Q: What part of the target does this binder cover? Here are the two starting sequences, with residues numbered sequentially along each chain.

Target, an NAD(P)H nitroreductase from Bacillales (possibly one domain of it): MAIQTTIQERRTVRELETTSIPRETLYKLLEIASYAPFHSKQEPWHVTIIEDPNEKQHFLEQVLVSYQRTGVTSNYTEEQHEKLRQSYTSYYHDTPLHLLVTTDREDTEKKQLESVGATSAFIQNLQLSAWEEEIGVVWRTNPYIFDEEFGRAMGVPEDQKMIGSLHLGYPKRVPKKKERKSVESWTQTLNQVLGIE

Starting binder, a nanobody: QVQLVESGGGLVQAGGSLRLSCAASGSIFDDYMTGWYRQAPGKQRELVAAIFPEDIIDYADSVKGRFTLSRDNAKNTVYLQMNSLKPEDTAVYYCNVTADDDYWGQGTQVTVSS

This is the structural model for those sequences.
């Protein structure tokens, strides 16, 4: 499949089959993704695999605790909490594979930008490679990604920063293509920006 | 401060359809629960459908299969598509965002005639 076609056709997929992704397939996709460019001396990205039922349960529990801590669910009624727990339990366990992706924490704004950028490029490579294997991905940055207590509970070292969680599986349904704005709507020459005629 | 604006209520015959809309004044739907509640005369307000963070959706048993939640991120709007309406669906429908505080819309009347 031509690279431009894959880039244009890839969809974020939230509705996933329960069918497991073979570990060998995952490692192949991760290896391909690791050809993302980076500026640091070493690859800055790190991946935690969450696949066993006990791992999924721990992840789910920490997400819900984090939502309480960060205020997302602080005003829920008991009924809302029960529905939340039931729905999330089903979704997190039915999703065959989750990844937590982190990057090296850096001590300057420049280095941190480069580390985040490189890890984001890694994730996009992974999403594109997965698509070619008919594997759907959703990349999440919900509030627990910014919660240091969640990070500690997931075993993220203090010298790493969470970039996102990924949910992977074979698609139950591929979403419709969404229209993109014309290139002209977000692209200008410097003269246009500065008002030079 | 979040403002919620509901629309789409009205009178419809049994078996008919309506689509309710809830537009928010900010990008709040991604991180917080958005719910549709209804209150019939003499009854307690009940949760009809909810979209939780991460777009995980739950429906009350009484509407499952008939009502569908959806979200339009570009318009910062949540929709409730109500199909196969029954007289017992008659109520005032309220949009809610449950965040640091509860934010509520003004309510929109849905009346289903037999």
């Amino acid at each position: 499949m031509a690279i431009q076609t894959t880039i244009q056709e890839r969809r974020t997929v939230r509705e996933l089959e329960t069918t497991s992704i073979p570990r060998e397939t995952l490692y192949k996709l991760l290896e391909i993704a690791s050809y993302a460019p980076f500026h640091s001396k070493q690859e800055p990205w790190h991946v935690t695999i969450i696949e066993d039922p006990n791992e999924k349960q721990h992840f789910l529990e920490q997400v819900l605790v984090s939502y309480q801590r960060t205020g997302v669910t602080s005003n829920y009624t008991e009924e809302q909490h029960e529905k939340l727990r039931q729905s999330y339990t089903s979704y997190y366990h039915d999703t065959p594979l989750h990844l937590l992706v982190t990057t090296d924490r850096e001590d300057t704004e420049k280095k941190q930008l480069e580390s985040v950028g490189a890890t984001s490029a890694f994730i996009q490579n992974l999403q594109l490679s997965a698509w070619e294997e008919e594997i759907g991905v959703v990349w999440r940055t919900n509030p627990y990604i910014f919660d240091e207590e969640f990070g500690r509970a997931m075993g993220v070292p203090e010298d790493q920063k969470m970039i996102g969680s990924l949910h992977l599986g074979y698609p139950k349904r591929v979403p419709k293509k969404k229209e993109r704005k014309s290139v002209e709507s977000w692209t200008q020459t410097l003269n246009q920006v500065l008002g030079i005629e | 401060q979040v403002q919620l604006v509901e629309s789409g209520g009205g009178l419809v015959q049994a078996g008919g359809s309506l689509r309710l809309s809830c537009a928010a004044s900010g990008s709040i739907f991604d991180d917080y629960m958005t719910g549709w509640y209804r209150q019939a005369p003499g009854k307690q307000r009940e949760l009809v459908a909810a979209i939780f963070p991460e777009d995980i959706i739950d429906y009350a048993d009484s509407v499952k299969g008939r009502f569908t939640l959806s979200r339009d991120n570009a318009k910062n709007t949540v929709y409730l598509q109500m199909n196969s309406l029954k007289p017992e669906d008659t109520a005032v429908y309220y949009c809610n965002v449950t965040a640091d505080d509860d934010y509520w819309g003004q309510g929109t009347q849905v009346t289903v005639s037999s």

A: It covers a mostly helical surface crowded with tyrosines: the target's Tyr67, Tyr76, Tyr88, Tyr91 and Tyr92. Around them sit the target's Leu84, the positive charges of Arg14, Lys83 and Arg140, and the polar Asn75, Gln80 and Ser87. The binder's CDR2, residues 52 to 58, lies at the center, flanked by CDR1 and CDR3. All structures and binding effects discussed here are computed predictions; none has been measured.

Q: Take Asp31→Asn with Thr98→Val. In the starting binder, Asp31 in CDR1 packs against the target's Pro143, and Thr98 in CDR3 packs against its Asn75 and Tyr76. Would this double mutant bind the target any differently from the parent?

A: Yes, more strongly, by prediction, so both mutations carry forward. Asn31 keeps Pro143 and adds a hydrogen bond to the target's Asn142. Val98 keeps both of its neighbors. A less polar side chain plausibly suits the face of Tyr76, but the two mutations come together, so neither can claim the gain.

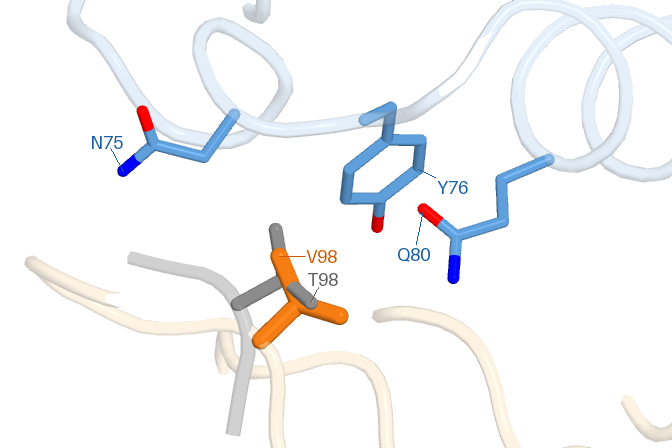
Thr98→Val in close-up, with the old side chain gray, the new one orange and the target's Asn75, Tyr76 and Gln80 blue. Each close-up shows one of several predicted models, with close polar atoms joined by dashes; the text follows the consensus of the predictions, so the two can differ.

Q: Next, Pro53→Gly with Ala99→Val. Pro53 in CDR2 packs on the target's Tyr67 and Val72, and its backbone hydrogen-bonds to Tyr88. Ala99 in CDR3 offers a backbone hydrogen bond to Asn75. Is this mutant worse at binding the target than the parent?

A: Yes, it is predicted to be far worse, and the parent stays. The model finds no reliable placement for it, so there are no new contacts to read. Glycine has no side chain to lie against Tyr67, which may contribute, but the valine at 99 could be just as responsible.

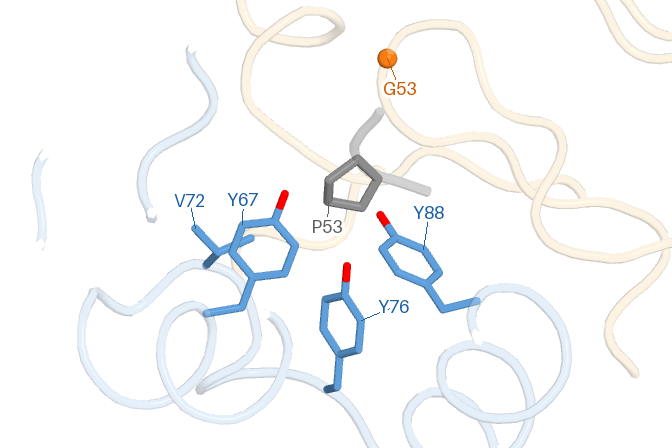
Pro53→Gly, with the variant laid onto the earlier design's pose, near the target's Tyr67, Val72, Tyr76 and Tyr88.

Q: What about Met33→Ile with Val98→Ile? Met33 in CDR1 packs on the target's Tyr76 and Gln80, and Val98 on Asn75 and Tyr76. Would this mutant outcompete the parent for the target?

A: No, plausibly it would lose, and by a wide margin in the predictions. The parent is kept. The binder shifts: Ile33 now packs on the target's Val72, and Ile98 only grazes that residue. Asn31 loses Pro143, Tyr37 loses its hydrogen bond to Gln80, and Phe52 loses Lys83. Glu54 and Pro53 pick up some new contacts, evidently without compensating. Perhaps the changed side-chain sizes no longer suit the Tyr76 area, though the pair can't be separated here.

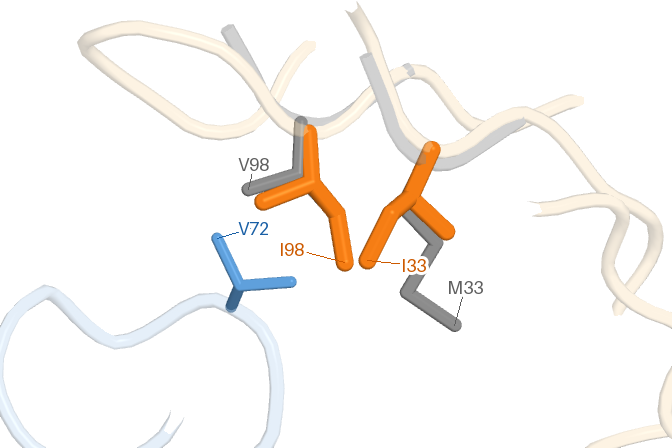
Met33→Ile and Val98→Ile, with the old binder laid onto the new pose, beside the target's Val72.

Q: Now a single mutation, Glu54→Ser, in the middle of CDR2. Glu54 forms a salt bridge with the target's Arg140, hydrogen-bonds to Tyr67 and Tyr92, and packs among Tyr67, Tyr88, Tyr92, Arg140 and Asn142. Its backbone also bonds to Arg140. Would the mutant bind any differently from the parent?

A: Yes, much more weakly, according to the predictions, and the parent is retained. The modelled complex no longer settles into a dependable arrangement. Serine is short and uncharged, so it cannot form the salt bridge with Arg140; that is the likely reason, and here only one residue has changed.

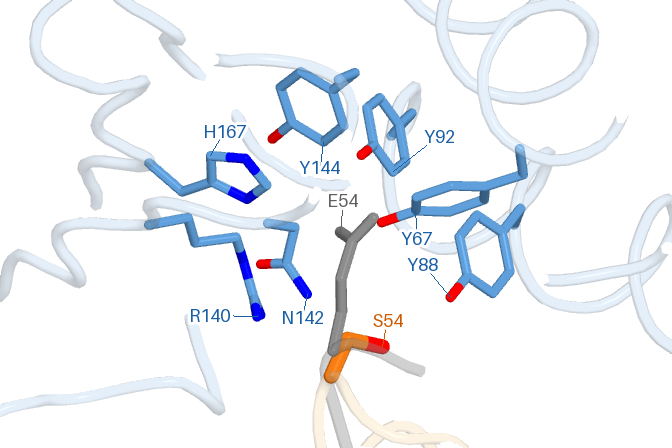
Glu54→Ser, with the variant laid onto the earlier design's pose, among the target's Tyr67, Tyr88, Tyr92, Arg140, Asn142, Tyr144 and His167.

Q: Consider Phe52→Pro with Asp58→Gly, both in CDR2. Phe52 packs on the target's Tyr76, Lys83, Leu84 and Tyr88. Asp58 makes a salt bridge with Lys83 and a hydrogen bond to Ser87. Is this mutant worse than the parent?

A: Yes, far worse as predicted, so the parent is unchanged. Again no trustworthy pose emerges. The mutant gives up both an aromatic ring and a negative charge facing Lys83. Either loss could plausibly hurt, and this test can't divide the blame.

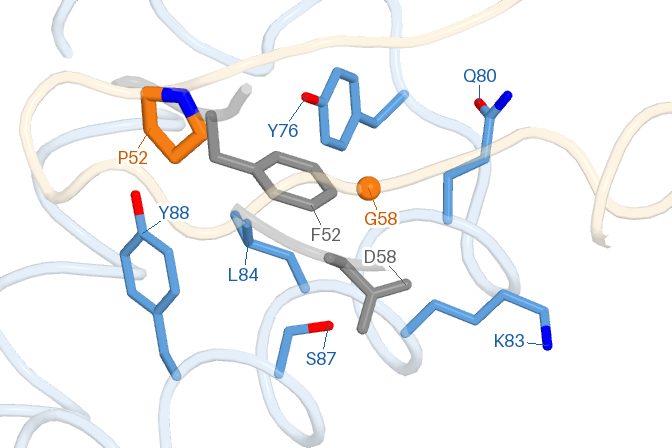
Phe52→Pro and Asp58→Gly near the target's Tyr76, Gln80, Lys83, Leu84, Ser87 and Tyr88.

Q: Turning to CDR3: Asp100→Glu with Asp102→Ser. Asp100 touches the target through a backbone hydrogen bond to Asn75, while Asp102 makes no lasting contact. Would this mutant outcompete the parent?

A: Yes, plausibly it would; it is predicted to be better, and both mutations join the parent. Glu100 keeps the backbone bond, and Ser102 still touches nothing. Elsewhere, the binder's Asn96 gains a hydrogen bond to the target's Gln80. That may help, but the contacts don't show which mutation matters.

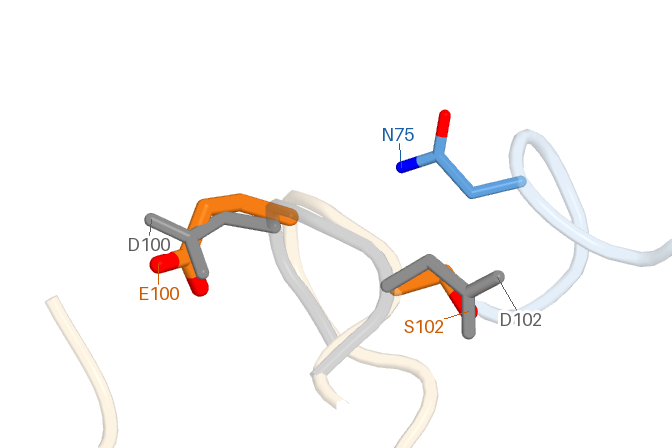
Asp100→Glu and Asp102→Ser, with the target's Asn75.

Q: And Phe29→Ser in CDR1 with Asp101→Ser in CDR3? Phe29 has no steady contact with the target, and Asp101 only brushes Asn75. Would this mutant bind any differently from the parent?

A: Yes, more strongly, by prediction, and both serines are carried forward. Their own contacts are as sparse as before. Nearby, Glu54 gains a hydrogen bond to the target's Tyr88 and Asp55 packs on Arg14, while Phe52 loses its packing on Tyr88. None of this clearly explains the gain, and the two mutations remain unseparated.

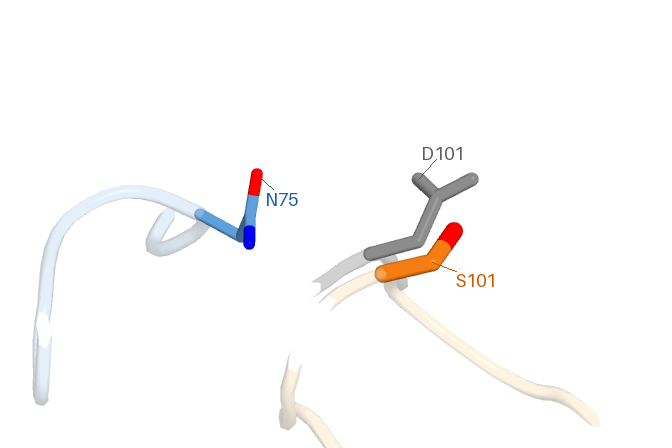
Asp101→Ser beside the target's Asn75.

Q: Back to Phe52, now changed alone: Phe52→Ser. In the current parent it packs on the target's Tyr76, Lys83, Leu84 and Ser87. Is the mutant worse at binding?

A: Yes, it is predicted to be worse, and the parent holds. Ser52 keeps to Tyr88, with a hydrogen bond and some packing. The binder shifts, Met33 trades Gln80 for Val72, and Asn31 leaves Pro143. A small polar side chain probably can't replace the broad nonpolar contact of the phenylalanine ring.

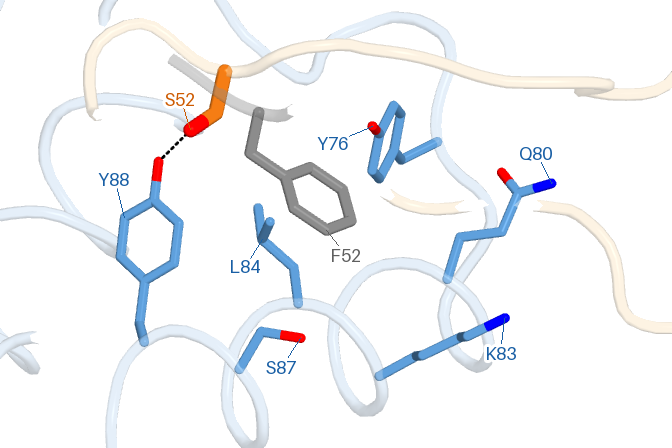
Phe52→Ser among the target's Tyr76, Gln80, Lys83, Leu84, Ser87 and Tyr88.

Q: Perhaps a greasy replacement: Phe52→Leu, together with Ala99→Thr. Phe52 has the four contacts just named, and Ala99 its backbone bond to Asn75. Would this mutant outcompete the parent?

A: No, plausibly it would lose badly; the prediction is far worse, and the parent remains. Leu52 reaches only the target's Leu84 and Tyr88, and Thr99 has no steady contact. In the shifted pose, Asp30 gains a salt bridge with Arg14, but Asn31 loses its bond to Asn142. Leucine is nonpolar but lacks the aromatic ring, a possible part of the problem alongside the change at 99.

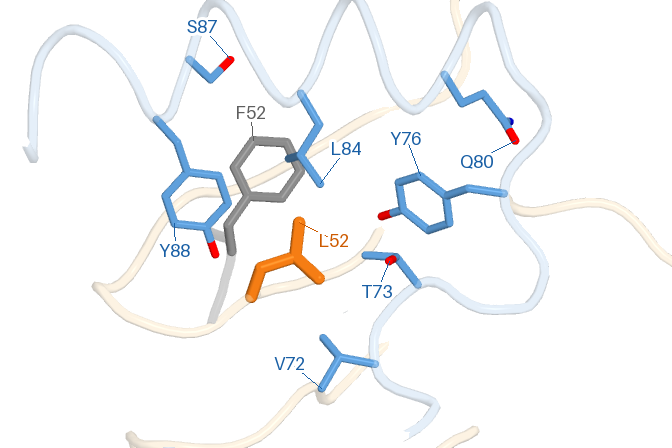
Phe52→Leu near the target's Val72, Thr73, Tyr76, Gln80, Leu84, Ser87 and Tyr88.

Q: Try Ser101→Asn alone. Ser101 just skims the target's Asn75. Would the mutant bind the target any differently from the parent?

A: No, essentially no differently, in the predictions, so the parent stays as it is. Asn101 skims Asn75 in the same way, and Asp55 stops packing on Arg14. Swapping one uncharged polar residue for another at so slight a contact plausibly matters little.

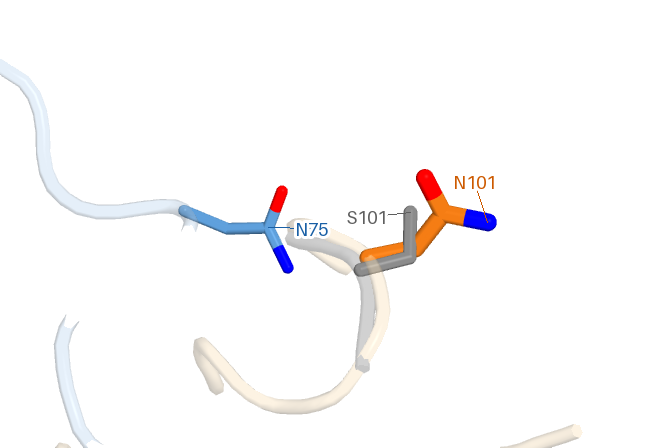
Ser101→Asn beside the target's Asn75.

Q: Then Ile56→Val with Ala99→Ile. Ile56 in CDR2 packs on the target's Ser87, Tyr88, Tyr91 and Tyr92, and Ala99 keeps its backbone bond to Asn75. Is this mutant worse than the parent?

A: Yes, it is predicted to be worse, and it is not adopted. Val56 loses Tyr92 but keeps the other three, while Ile99 retains the backbone bond. The smaller valine may fill the tyrosine cluster less well, but the bulkier residue at 99 is an equally open explanation.

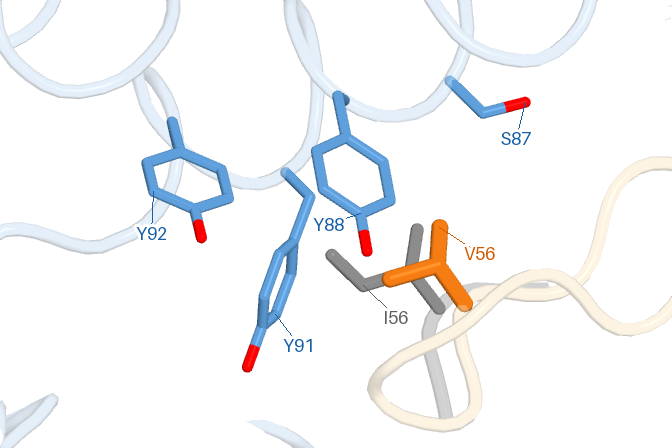
Ile56→Val among the target's Ser87, Tyr88, Tyr91 and Tyr92.

Q: What if position 52 stays aromatic: Phe52→Tyr, with Pro53→Gly? Phe52 packs on Tyr76, Lys83, Leu84 and Ser87; Pro53 packs on Tyr67 and bonds to Tyr88 through its backbone. Would this mutant outcompete the parent?

A: No, plausibly it would lose, with a far worse prediction; the parent is kept. Tyr52 still packs on the target's Tyr76, Leu84 and Tyr88. Gly53 drops its old contacts for a backbone bond to Asn142, and Glu54 and Asp58 lose their hydrogen bonds to Tyr88 and Ser87. Losing proline's nonpolar surface may weigh here, but tyrosine's added polar group isn't cleared.

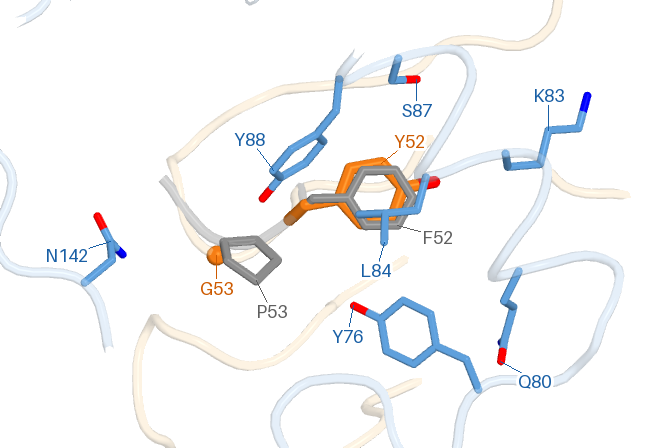
Phe52→Tyr and Pro53→Gly near the target's Tyr76, Gln80, Lys83, Leu84, Ser87, Tyr88 and Asn142.

Q: Phe52→Asn with Ala99→Asp, then, starting from the same contacts at 52 and the backbone bond from 99 to Asn75. Would it bind any differently from the parent?

A: Yes, far more weakly, as modelled, and the parent survives. Asn52 holds only Tyr88, by a hydrogen bond and packing. Asp99 loses Asn75 and merely grazes Pro143. The pose moves, and Met33 leaves Tyr76 and Gln80. A polar side chain at 52 likely makes a poor substitute for the ring, though the new charge at 99 may also hurt.

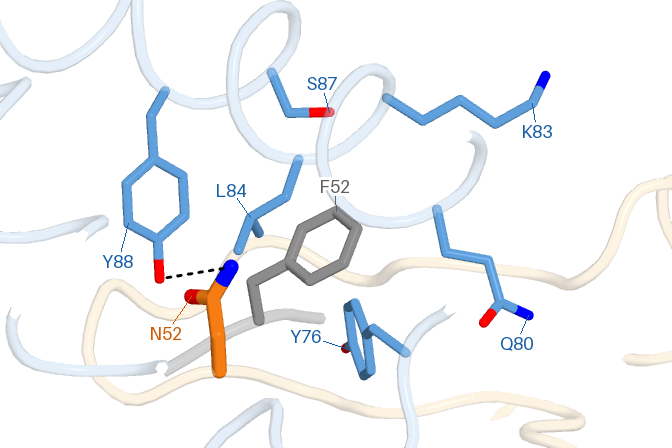
Phe52→Asn among the target's Tyr76, Gln80, Lys83, Leu84, Ser87 and Tyr88.

Q: Here is one away from the target: Thr34→Ala in CDR1, where Thr34 makes no steady contact. Is this mutant worse at binding than the parent?

A: No, it is predicted to be better, and Ala34 carries forward. It still doesn't touch the target. Phe52 exchanges Ser87 for Tyr88, and Asp55 loses its packing on Arg14. These small changes don't explain the improvement.

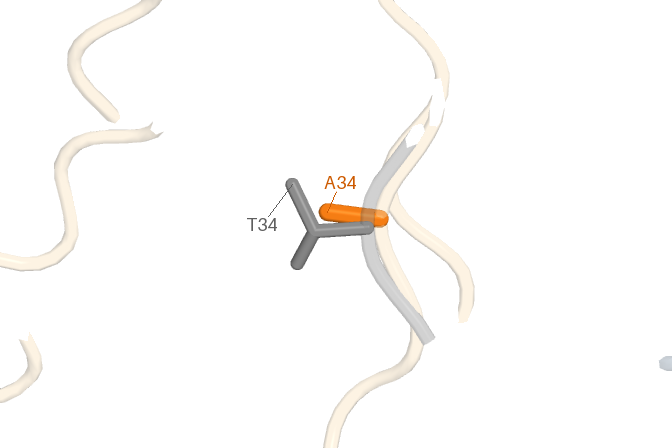
Thr34→Ala, with no target residue close enough to be drawn.

Q: Val98→Ile has appeared only in a pair. Alone, in a parent where Val98 packs on the target's Asn75 and Tyr76, would it outcompete that parent?

A: No, plausibly it would lose; it is predicted to be worse, and Val98 stays. Ile98 packs on the same two residues, so the contact list doesn't account for the drop. The extra bulk may fit less comfortably, but that is only an inference.

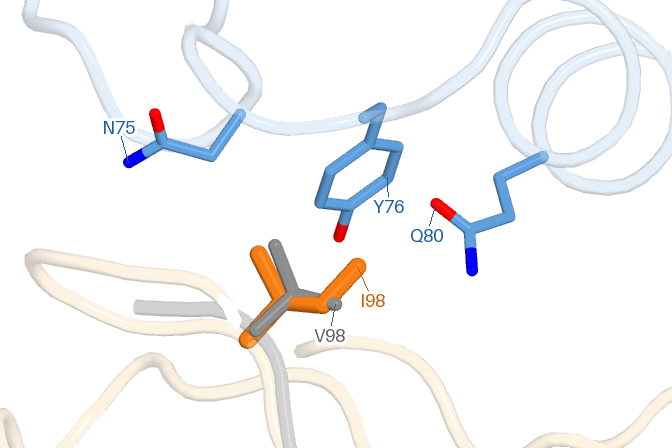
Val98→Ile near the target's Asn75, Tyr76 and Gln80.

Q: Next, Phe52→Gln with Glu100→Asp. Phe52 now packs on Tyr76, Lys83, Leu84 and Tyr88, and Glu100 has its backbone bond to Asn75. Would this mutant bind any differently from the parent?

A: Yes, more weakly, by prediction, so the parent stands. Gln52 is left with one hydrogen bond to Tyr76, and Asp100 has no steady contact. The pose shifts, with Asn31 moving from Pro143 to Arg140 and Thr141, and Met33 losing Tyr76 and Gln80. Trading an aromatic side chain for a polar one is a likely factor, but not an isolated one.

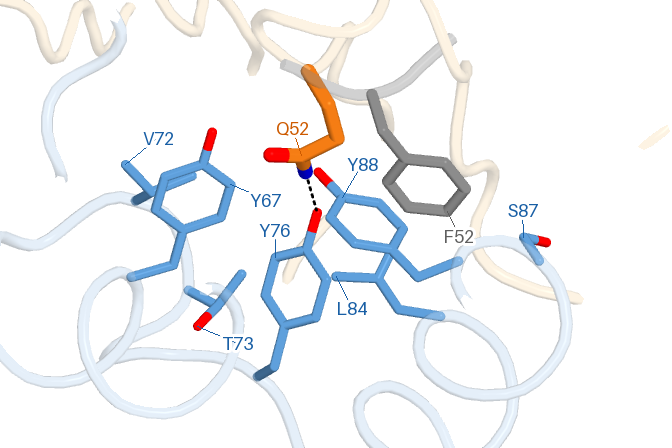
Phe52→Gln near the target's Tyr67, Val72, Thr73, Tyr76, Leu84, Ser87 and Tyr88.

Q: And Phe52→Ile with Pro53→Asp? Phe52 has the same four contacts, while Pro53 packs on Tyr67 and its backbone bonds to Tyr88. Is this mutant worse than the parent?

A: Yes, far worse in the predictions, and the parent is unchanged. No dependable pose is found. Isoleucine lacks the ring, and aspartate puts a charge where nonpolar proline packed on Tyr67; either could contribute.

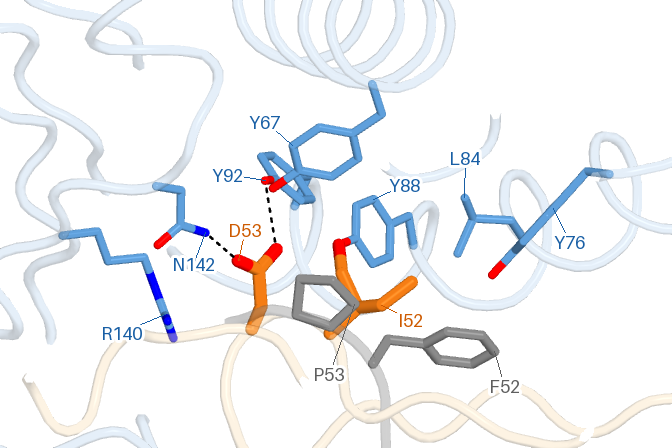
Phe52→Ile and Pro53→Asp near the target's Tyr67, Tyr76, Leu84, Tyr88, Tyr92, Arg140 and Asn142.

Q: Which design ends up best, then?

A: The parent carrying Phe29→Ser, Asp31→Asn, Thr34→Ala, Thr98→Val, Asp100→Glu, Asp101→Ser and Asp102→Ser. It is predicted to bind far better than the starting binder, with a confidently modelled interface.

Final binder: QVQLVESGGGLVQAGGSLRLSCAASGSISDNYMAGWYRQAPGKQRELVAAIFPEDIIDYADSVKGRFTLSRDNAKNTVYLQMNSLKPEDTAVYYCNVVAESSYWGQGTQVTVSS

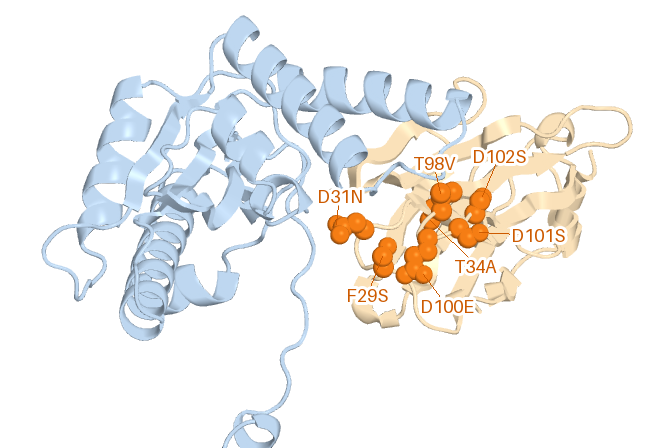
The whole final complex, with the target pale blue, the binder pale orange and the side chains that differ from the start shown as orange spheres.

Q: So what does this target want from a binder?

A: The predictions favor a CDR2 that keeps its core. Position 52 wants phenylalanine against the target's Tyr76, Lys83, Leu84 and Tyr88: serine alone is predicted to weaken binding, and every other replacement loses too, though always with a partner mutation. Position 54 wants glutamate for Arg140 and the tyrosines, the clearest single-residue requirement. Proline at 53 looks worth keeping, as do isoleucine at 56 and aspartate at 58, but those positions were only changed in pairs.

On the flanks, keep Met33 near Tyr76 and Gln80, with some doubt because it too changed only in company. Asn31 suits Asn142 and Pro143. At 98, valine is favored over the bulkier isoleucine; its advantage over threonine rests on a paired change. Leave Ala99 small: every larger residue there sits in a losing pair, though none is tested alone.

Residues that scarcely touch the target still deserve attention. Ala34 is predicted to help by itself, for reasons the contacts don't reveal, while serine and asparagine look interchangeable at 101. Above all, avoid removing the ring at 52 or the negative charge at 54.